# A two-helix minibinder against a SUKH-4 family immunity protein

A tryptophan, set in a helix that also carries a cysteine and a pair of glutamates, marks this site on a SUKH-4 family immunity protein from Micromonospora. Acidic loops and a largely nonpolar C-terminal tail lie nearby. The binder has 63 residues and two helices. Every structure and binding effect described here is predicted by computation, not measured.

Target sequence: MSLGQVAQRLASERLAGTPPLILAQLRASSLPVPVDGMFITNEELLLDFRNANGADYRLLGLSDSIGGSPYLLSAVGSVVLHDAEDNHLRFVNSSLDAFLFFVKRWDSFVSLDAVDEDAGMRLGRKLKKELRKLDGSAFVDEDSWWACIFEEVEYGILGPA

Starting binder sequence: MSRRFRRLIDALIAFLSRLLNLLRRFRRHYKSMSEEEFRDFIEFMREIKRFRDFLKRNRDRLF

Predicted complex (target, then binder):
């Protein structure tokens, strides 16, 4: 076992999940992956790590198929997003479970059928309130990932078709 | 012909989705915009979403 392999094993043991455990959580959540435009992952991506600000993070997935930003799982189990625009980690969720719940609710929201624009904006505001109760940390900083997403929903530039 | 037109519509939907995502990344510039520029930029993005959503809803019905 090389020094690199030992280091990777130790880093993996400190992280909040391993690829098999994360895959099990995905299956248990019944989340259809990919969630288009929000969360894409697979077994190959879950084998990877990313370095950000001198720390190693497990790659959880990407926010989009083209030009997407990586979602990263920290050693303490929180989820952050590494903005492709230089050196900023955006807070996403306080846990993987919260993240998967948010993504599942997002998928349900954007999959709503026959929703006019005003109704979509109202339903988005309602969803934000519900999600804040589950993981309020996701909305504390206005530059946090979900805070930005729901601001765009409230502007009418994201939402159900 | 109907199949080829449907493929063109699907490509247009995909392009508009990518365009909208690109424009949303200009979020970091919102504070440097005037109030009028910001309103116009948001409205432009809303029109792109409206057109893409129209194509999505009516793809099979129109063809």

Each round makes two substitutions in the parent, the best design up to that point. All substituted residues belong to the binder.

## The interface rim and the acidic patches

Round 1 combines K31→Y + R57→F. K31, in the connecting loop, grazes the target's E142, while R57, on helix 2, only brushes its A161. If these substitutions are introduced, predicted binding weakens greatly. No reliable complex emerges. Two positive charges are gone opposite an acidic surface, but such faint contacts do not explain so large a loss.

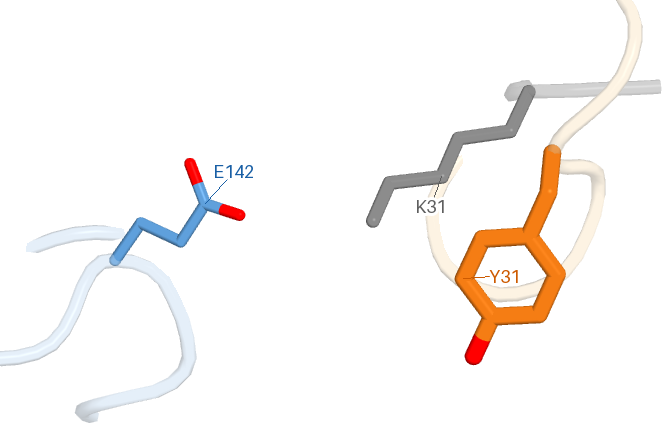
K31→Y beside the target's E142, with the old side chain in gray, the new one in orange and target residues in blue. In every panel, a dashed line is a polar contact in that particular model; the text follows the consensus of the predictions, so the two can differ.

Round 2 makes R27→K + H29→K on helix 1. R27 rests against the target's C148 and forms a salt bridge with E151, whereas H29 has no lasting contact. Introducing the pair raises predicted binding, and this variant becomes the parent. K27 bridges the target's E151 and E152 and touches I157, and K29 reaches E85. The binder's R24 trades its salt bridge with E152 for a hydrogen bond to the backbone of I157, while its R28 engages W145 and E152. Better charge pairing probably helps, although neither lysine can be credited alone.

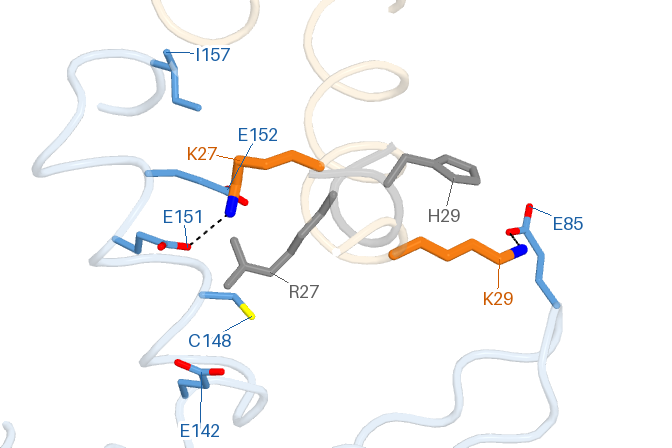
R27→K + H29→K among the target's E85, C148, E151, E152 and I157.

Round 3 tests K29→R + R50→Y, at residues that form salt bridges with the target's E85 and E117, respectively. After this change, the binder shows a large loss in predicted affinity relative to the parent. Its placement becomes uncertain. Arginine preserves the charge at 29, so the neutral tyrosine at 50 is the likelier, though unproven, cause.

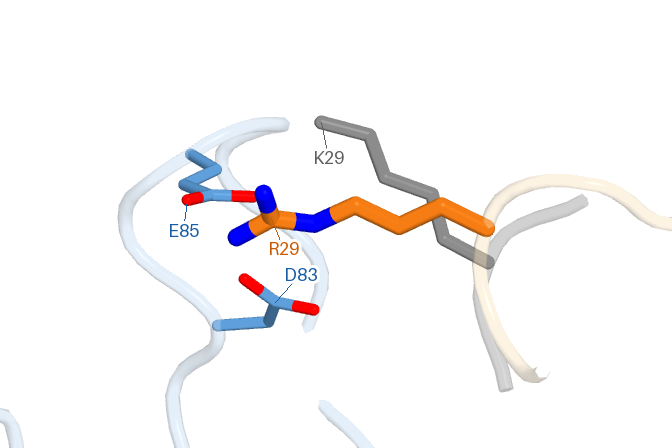
K29→R near the target's D83 and E85, with the variant superimposed on the parent's pose.

## The C-terminal tail and the adjoining helix

Round 4 makes K49→W + R50→K. K49 lies along the target's I157 and L158 and hydrogen-bonds to the backbone of P160, while R50 pairs with E117. With these substitutions, the modelled hold on the target loosens sharply. The binder shifts: W49 retains I157 and L158 and hydrogen-bonds to E152, but K50 finds no stable partner and R24 loses its backbone bond. The bulky indole may displace the binder, and lysine may be too short to replace R50.

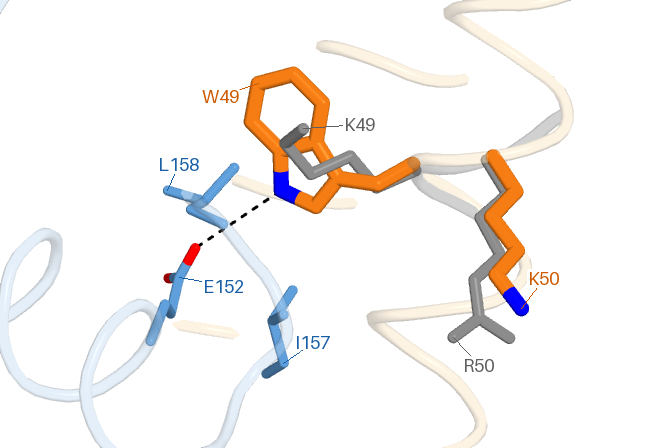
K49→W + R50→K with the target's E152, I157 and L158, the old binder superimposed on the new pose.

Round 5 pairs R24→V + I42→V. R24 lies against the target's E152 and L158 and bonds to the backbone of I157; I42 covers Y155 and I157. If both valines are introduced, computed binding falls steeply. The complex cannot be placed with confidence. Valine lacks arginine's reach and hydrogen-bond donors, and it also offers less nonpolar surface than isoleucine, so either substitution could contribute.

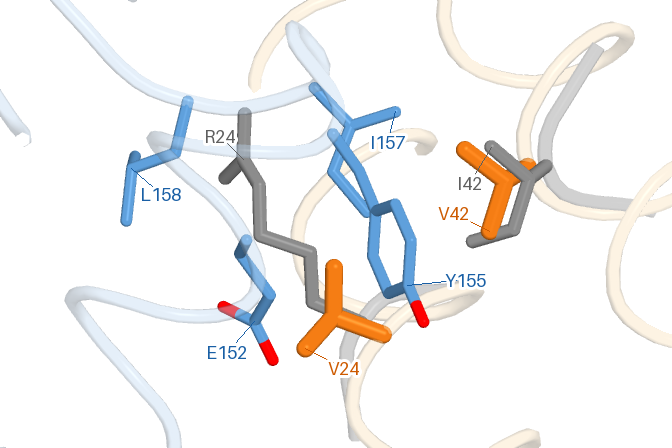
R24→V + I42→V against the target's E152, Y155, I157 and L158, superimposed on the parent's pose.

## The connecting loop and its flanking helices

Round 6 makes L22→E + S32→G, in helix 1 and the loop, where neither residue touches the target consistently. Introducing them raises predicted binding, and both are carried forward. The new residues also stay clear of the target, so contacts do not explain the gain. Glycine might ease the turn, and glutamate might stabilize an arginine-rich helix.

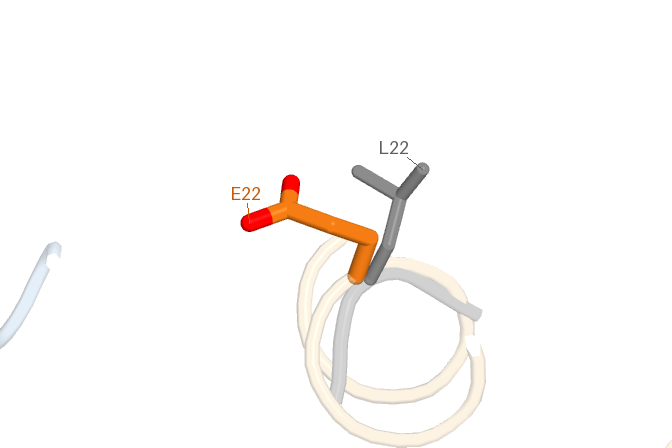
L22→E, with no target residue close enough to be drawn.

Round 7 tests R24→F + R28→Y. R24 still holds the target's E152, I157 and L158. R28 leans on W145, pairs with E152 and makes a backbone hydrogen bond with the target's R90. After these substitutions, the binder shows far lower predicted affinity than the parent. No dependable pose results. Aromatic rings can cover nonpolar surface, but presumably cannot replace two positive charges beside E152.

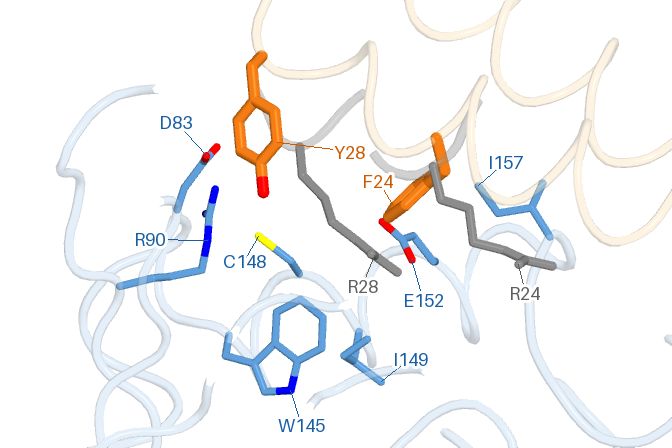
R24→F + R28→Y near the target's R90, W145, E152 and I157, superimposed on the parent's pose.

## Helix 2 along the tail

Round 8 combines F38→R + K56→R, whose original side chains rest on the target's Y155 and A161, respectively. With this pair, the predicted hold loosens greatly. R38 leaves Y155 for a salt bridge with E151, and R56 has no persistent contact. The binder moves, and its R24 releases L158 and the I157 backbone. The new salt bridge apparently cannot compensate, perhaps because the aromatic contact helps position the helices.

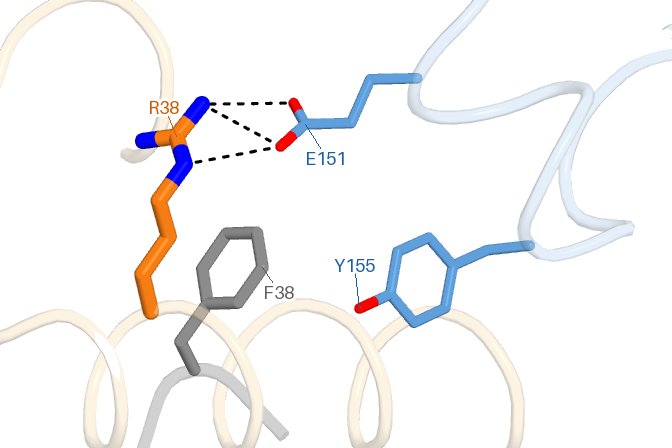
F38→R beside the target's E151 and Y155.

Round 9 makes R46→V + D53→W. R46 pairs with the target's E117, bonds to the backbone of Y155 and touches I157; D53 sits against A161. If these substitutions are introduced, predicted binding weakens markedly. The model settles on no trustworthy arrangement. Valine cannot reproduce the polar contacts of R46, and tryptophan may crowd the end of the tail.

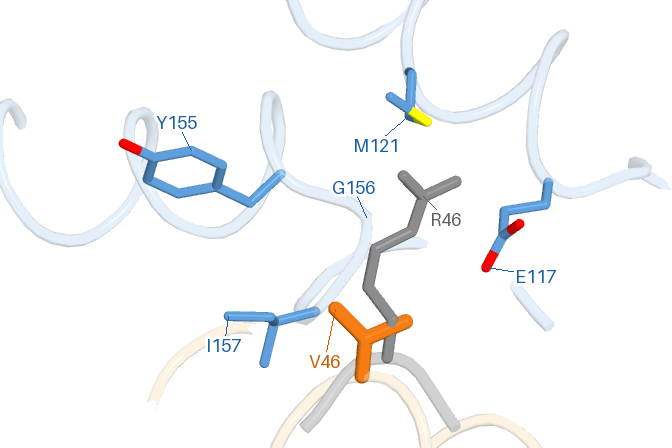
R46→V among the target's E117, M121, Y155, G156 and I157.

Round 10 tests M45→I + R57→K. M45 contacts the target's I157, and R57 skims A161. Introducing the two raises computed binding, giving a new parent. I45 keeps the I157 contact, while K57 has no regular partner. The binder's R24 regains its salt bridge with E152 and also lies against I157, and its R46 reaches M121. The more rigid isoleucine may seat the tail better, though its effect is not isolated.

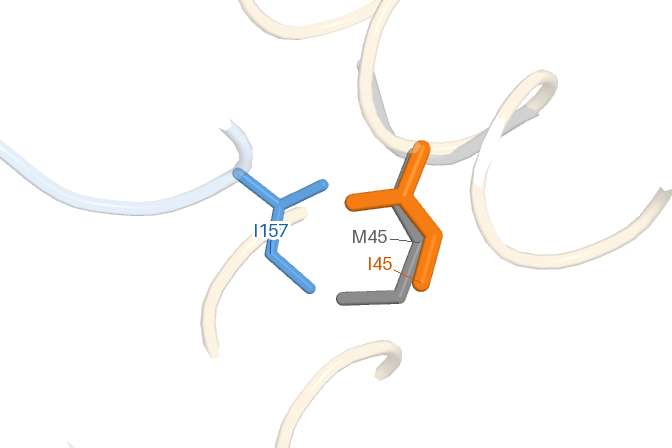
M45→I against the target's I157.

## The basic face of helix 1

Round 11 makes R28→W + K29→Y. R28 lies across the target's W145 and C148 and pairs with E152, while K29 now bridges D83 and E85. After this change, the binder shows a large deficit in predicted affinity. W28 contacts R90, W145 and C148 and hydrogen-bonds to E152. Y29 bonds to D83 and lies along E85 and D86. The binder's R24 loses its backbone bond, and its K31 loses a salt bridge to the target's D143. Broader contact seems a poor exchange for charge pairing here.

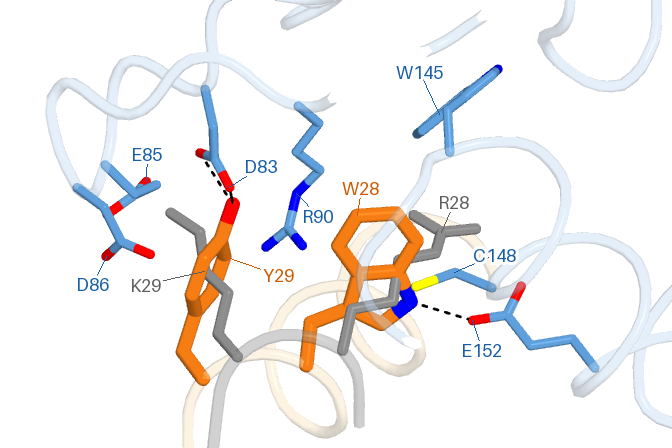
R28→W + K29→Y with the target's D83, E85, D86, R90, W145, C148 and E152.

Round 12 combines K27→R + K29→F. K27 bridges the target's E151 and E152, and K29 bridges D83 and E85. With these substitutions, the modelled hold loosens, though less drastically than in round 11. R27 preserves both salt bridges, whereas F29 merely rests against E85 and D86. R24 again loses its backbone bond, and R46 leaves the target's M121. The missing charge at 29 is the more plausible cause.

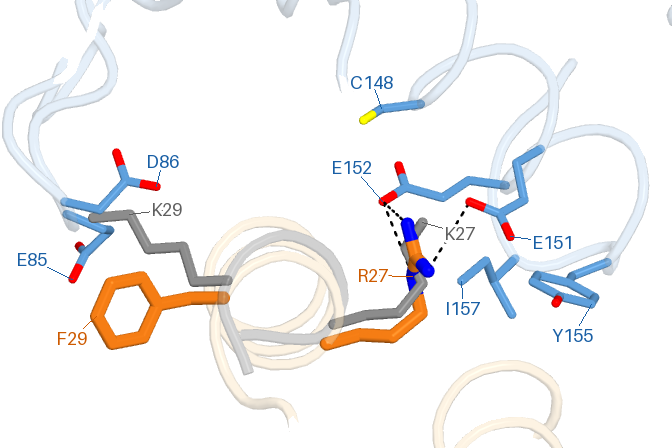
K27→R + K29→F near the target's E85, D86, E151 and E152.

Round 13 tests R25→Y + R28→K. R25 hydrogen-bonds to the backbone of the target's G67, and R28 spans W145, C148 and E152. If this pair is introduced, predicted binding drops substantially. Y25 lies against E85 instead, and K28 retains only C148. The bond from R24 to the target backbone and the salt bridge from K31 also disappear. Charge alone may be insufficient at 28, where arginine's flat guanidinium group can both cover a ring and engage a carboxylate.

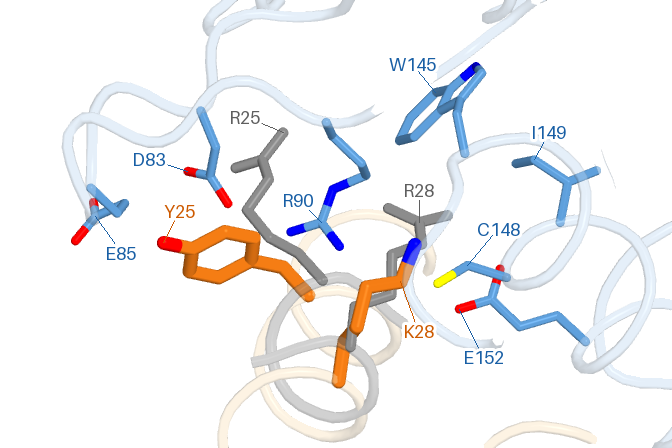
R25→Y + R28→K near the target's E85, W145, C148 and E152.

Round 14 makes K27→Y + D53→E, replacing the binder's partners for the target's E151 and E152 and for its A161. Introducing them lowers predicted binding considerably. Y27 hydrogen-bonds to E151 and touches E152, Y155 and I157, but forms no salt bridge. E53 loses A161, and the R24 backbone bond breaks. Adjacent glutamates probably favor a cation over a neutral ring, although E53 may share responsibility.

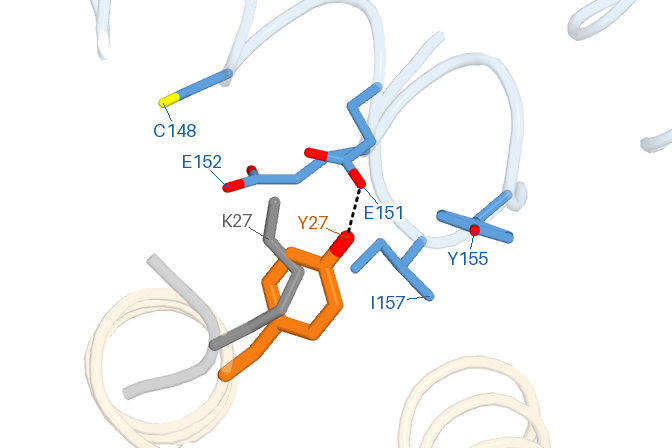
K27→Y among the target's C148, E151, E152, Y155 and I157.

## The arginines around E117 and the tail

Round 15 pairs R18→L + R46→N. R18 glances off the target's I66, while R46 pairs with E117 and touches M121. After these substitutions, the binder shows much lower predicted affinity than the parent. L18 settles against I66, and N46 touches I157 and bonds to its backbone, a bond that R24 loses. The binder's R28 also approaches the like-charged R90 of the target. Short, neutral asparagine gives up E117 and M121, which likely outweighs the added nonpolar contact.

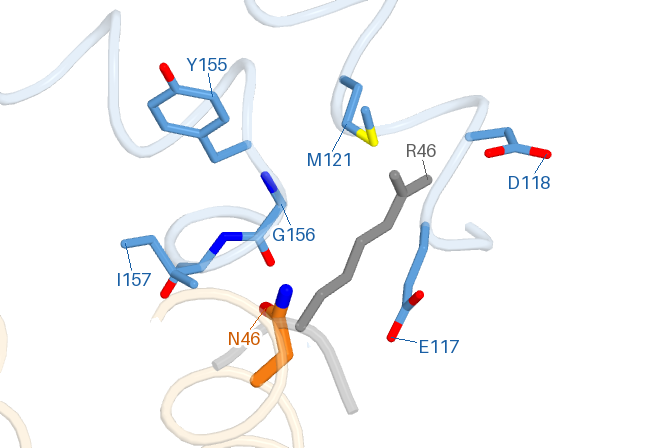
R46→N with the target's E117, M121, Y155 and I157.

Round 16 makes R46→T + K49→P, where R46 engages the target's E117 and M121, and K49 lies along I157 and L158. With this change, the computed hold loosens severely. No credible pose is obtained. Threonine removes the charge facing E117, and proline, which lacks a backbone NH, probably distorts helix 2.

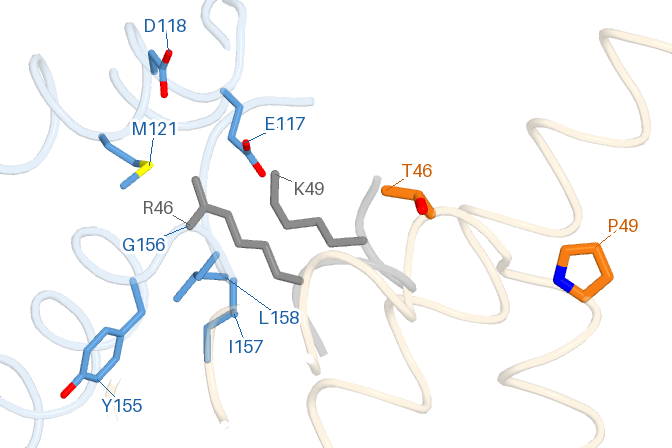
R46→T + K49→P near the target's E117, M121, I157 and L158, superimposed on the parent's pose.

Round 17 tests R24→Y + R50→K. R24 pairs with the target's E152, contacts I157 and L158 and bonds to the I157 backbone; R50 pairs with E117. If these substitutions are introduced, predicted binding weakens greatly. The binding mode is again unresolved. Like valine and phenylalanine, tyrosine probably cannot combine the roles of R24, although lysine at 50 also accompanied the loss in round 4.

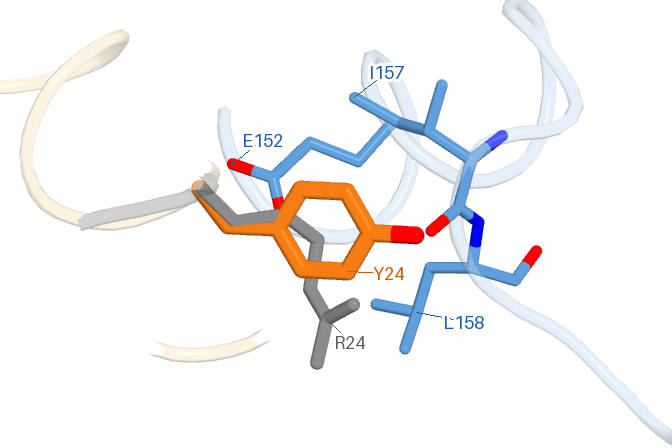
R24→Y beside the target's E152, I157 and L158, superimposed on the parent's pose.

## The interface as a whole

The best design is that of round 10, carrying L22→E + R27→K + H29→K + S32→G + M45→I + R57→K. Its interface is modelled with confidence, and its predicted binding is far better than that of the starting design.

Final binder sequence: MSRRFRRLIDALIAFLSRLLNELRRFKRKYKGMSEEEFRDFIEFIREIKRFRDFLKKNRDRLF

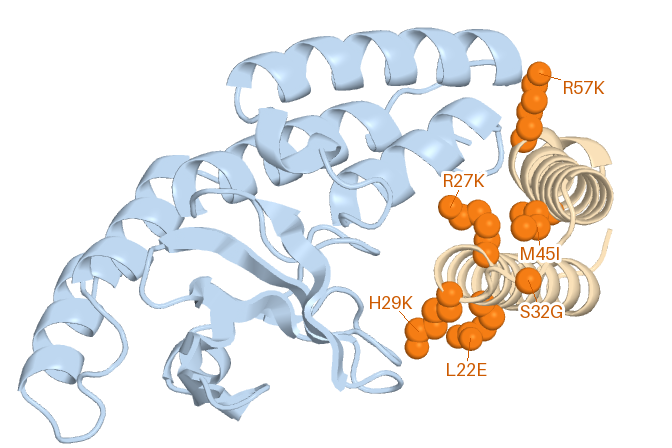
The final complex, with the target in pale blue, the binder in pale orange and side chains that differ from the start as orange spheres.

Because substitutions came in pairs, preferences at single positions remain inferences. The predictions favor long, positively charged side chains around a small nonpolar center. On helix 1, they favor arginine at 24 for the target's E152 and I157 backbone, and arginine at 28 for its W145, C148 and E152. Lysine suits position 27, facing E151 and E152, and position 29, facing D83 and E85. On helix 2, arginines at 46 and 50 meet the target's E117. The binder's F38, I42 and I45 cover Y155 and I157, while its K49 lies along I157 and L158.

The predictions disfavor aromatic or short replacements for these basic residues, even where new contacts form, as well as a charge at 38 and proline within helix 2. They also disfavor lysine in place of arginine at 28 or 50. Above all, they favor keeping the hydrogen bond from the binder's R24 to the backbone of the target's I157, which is lost in every unsuccessful variant that still yields a pose.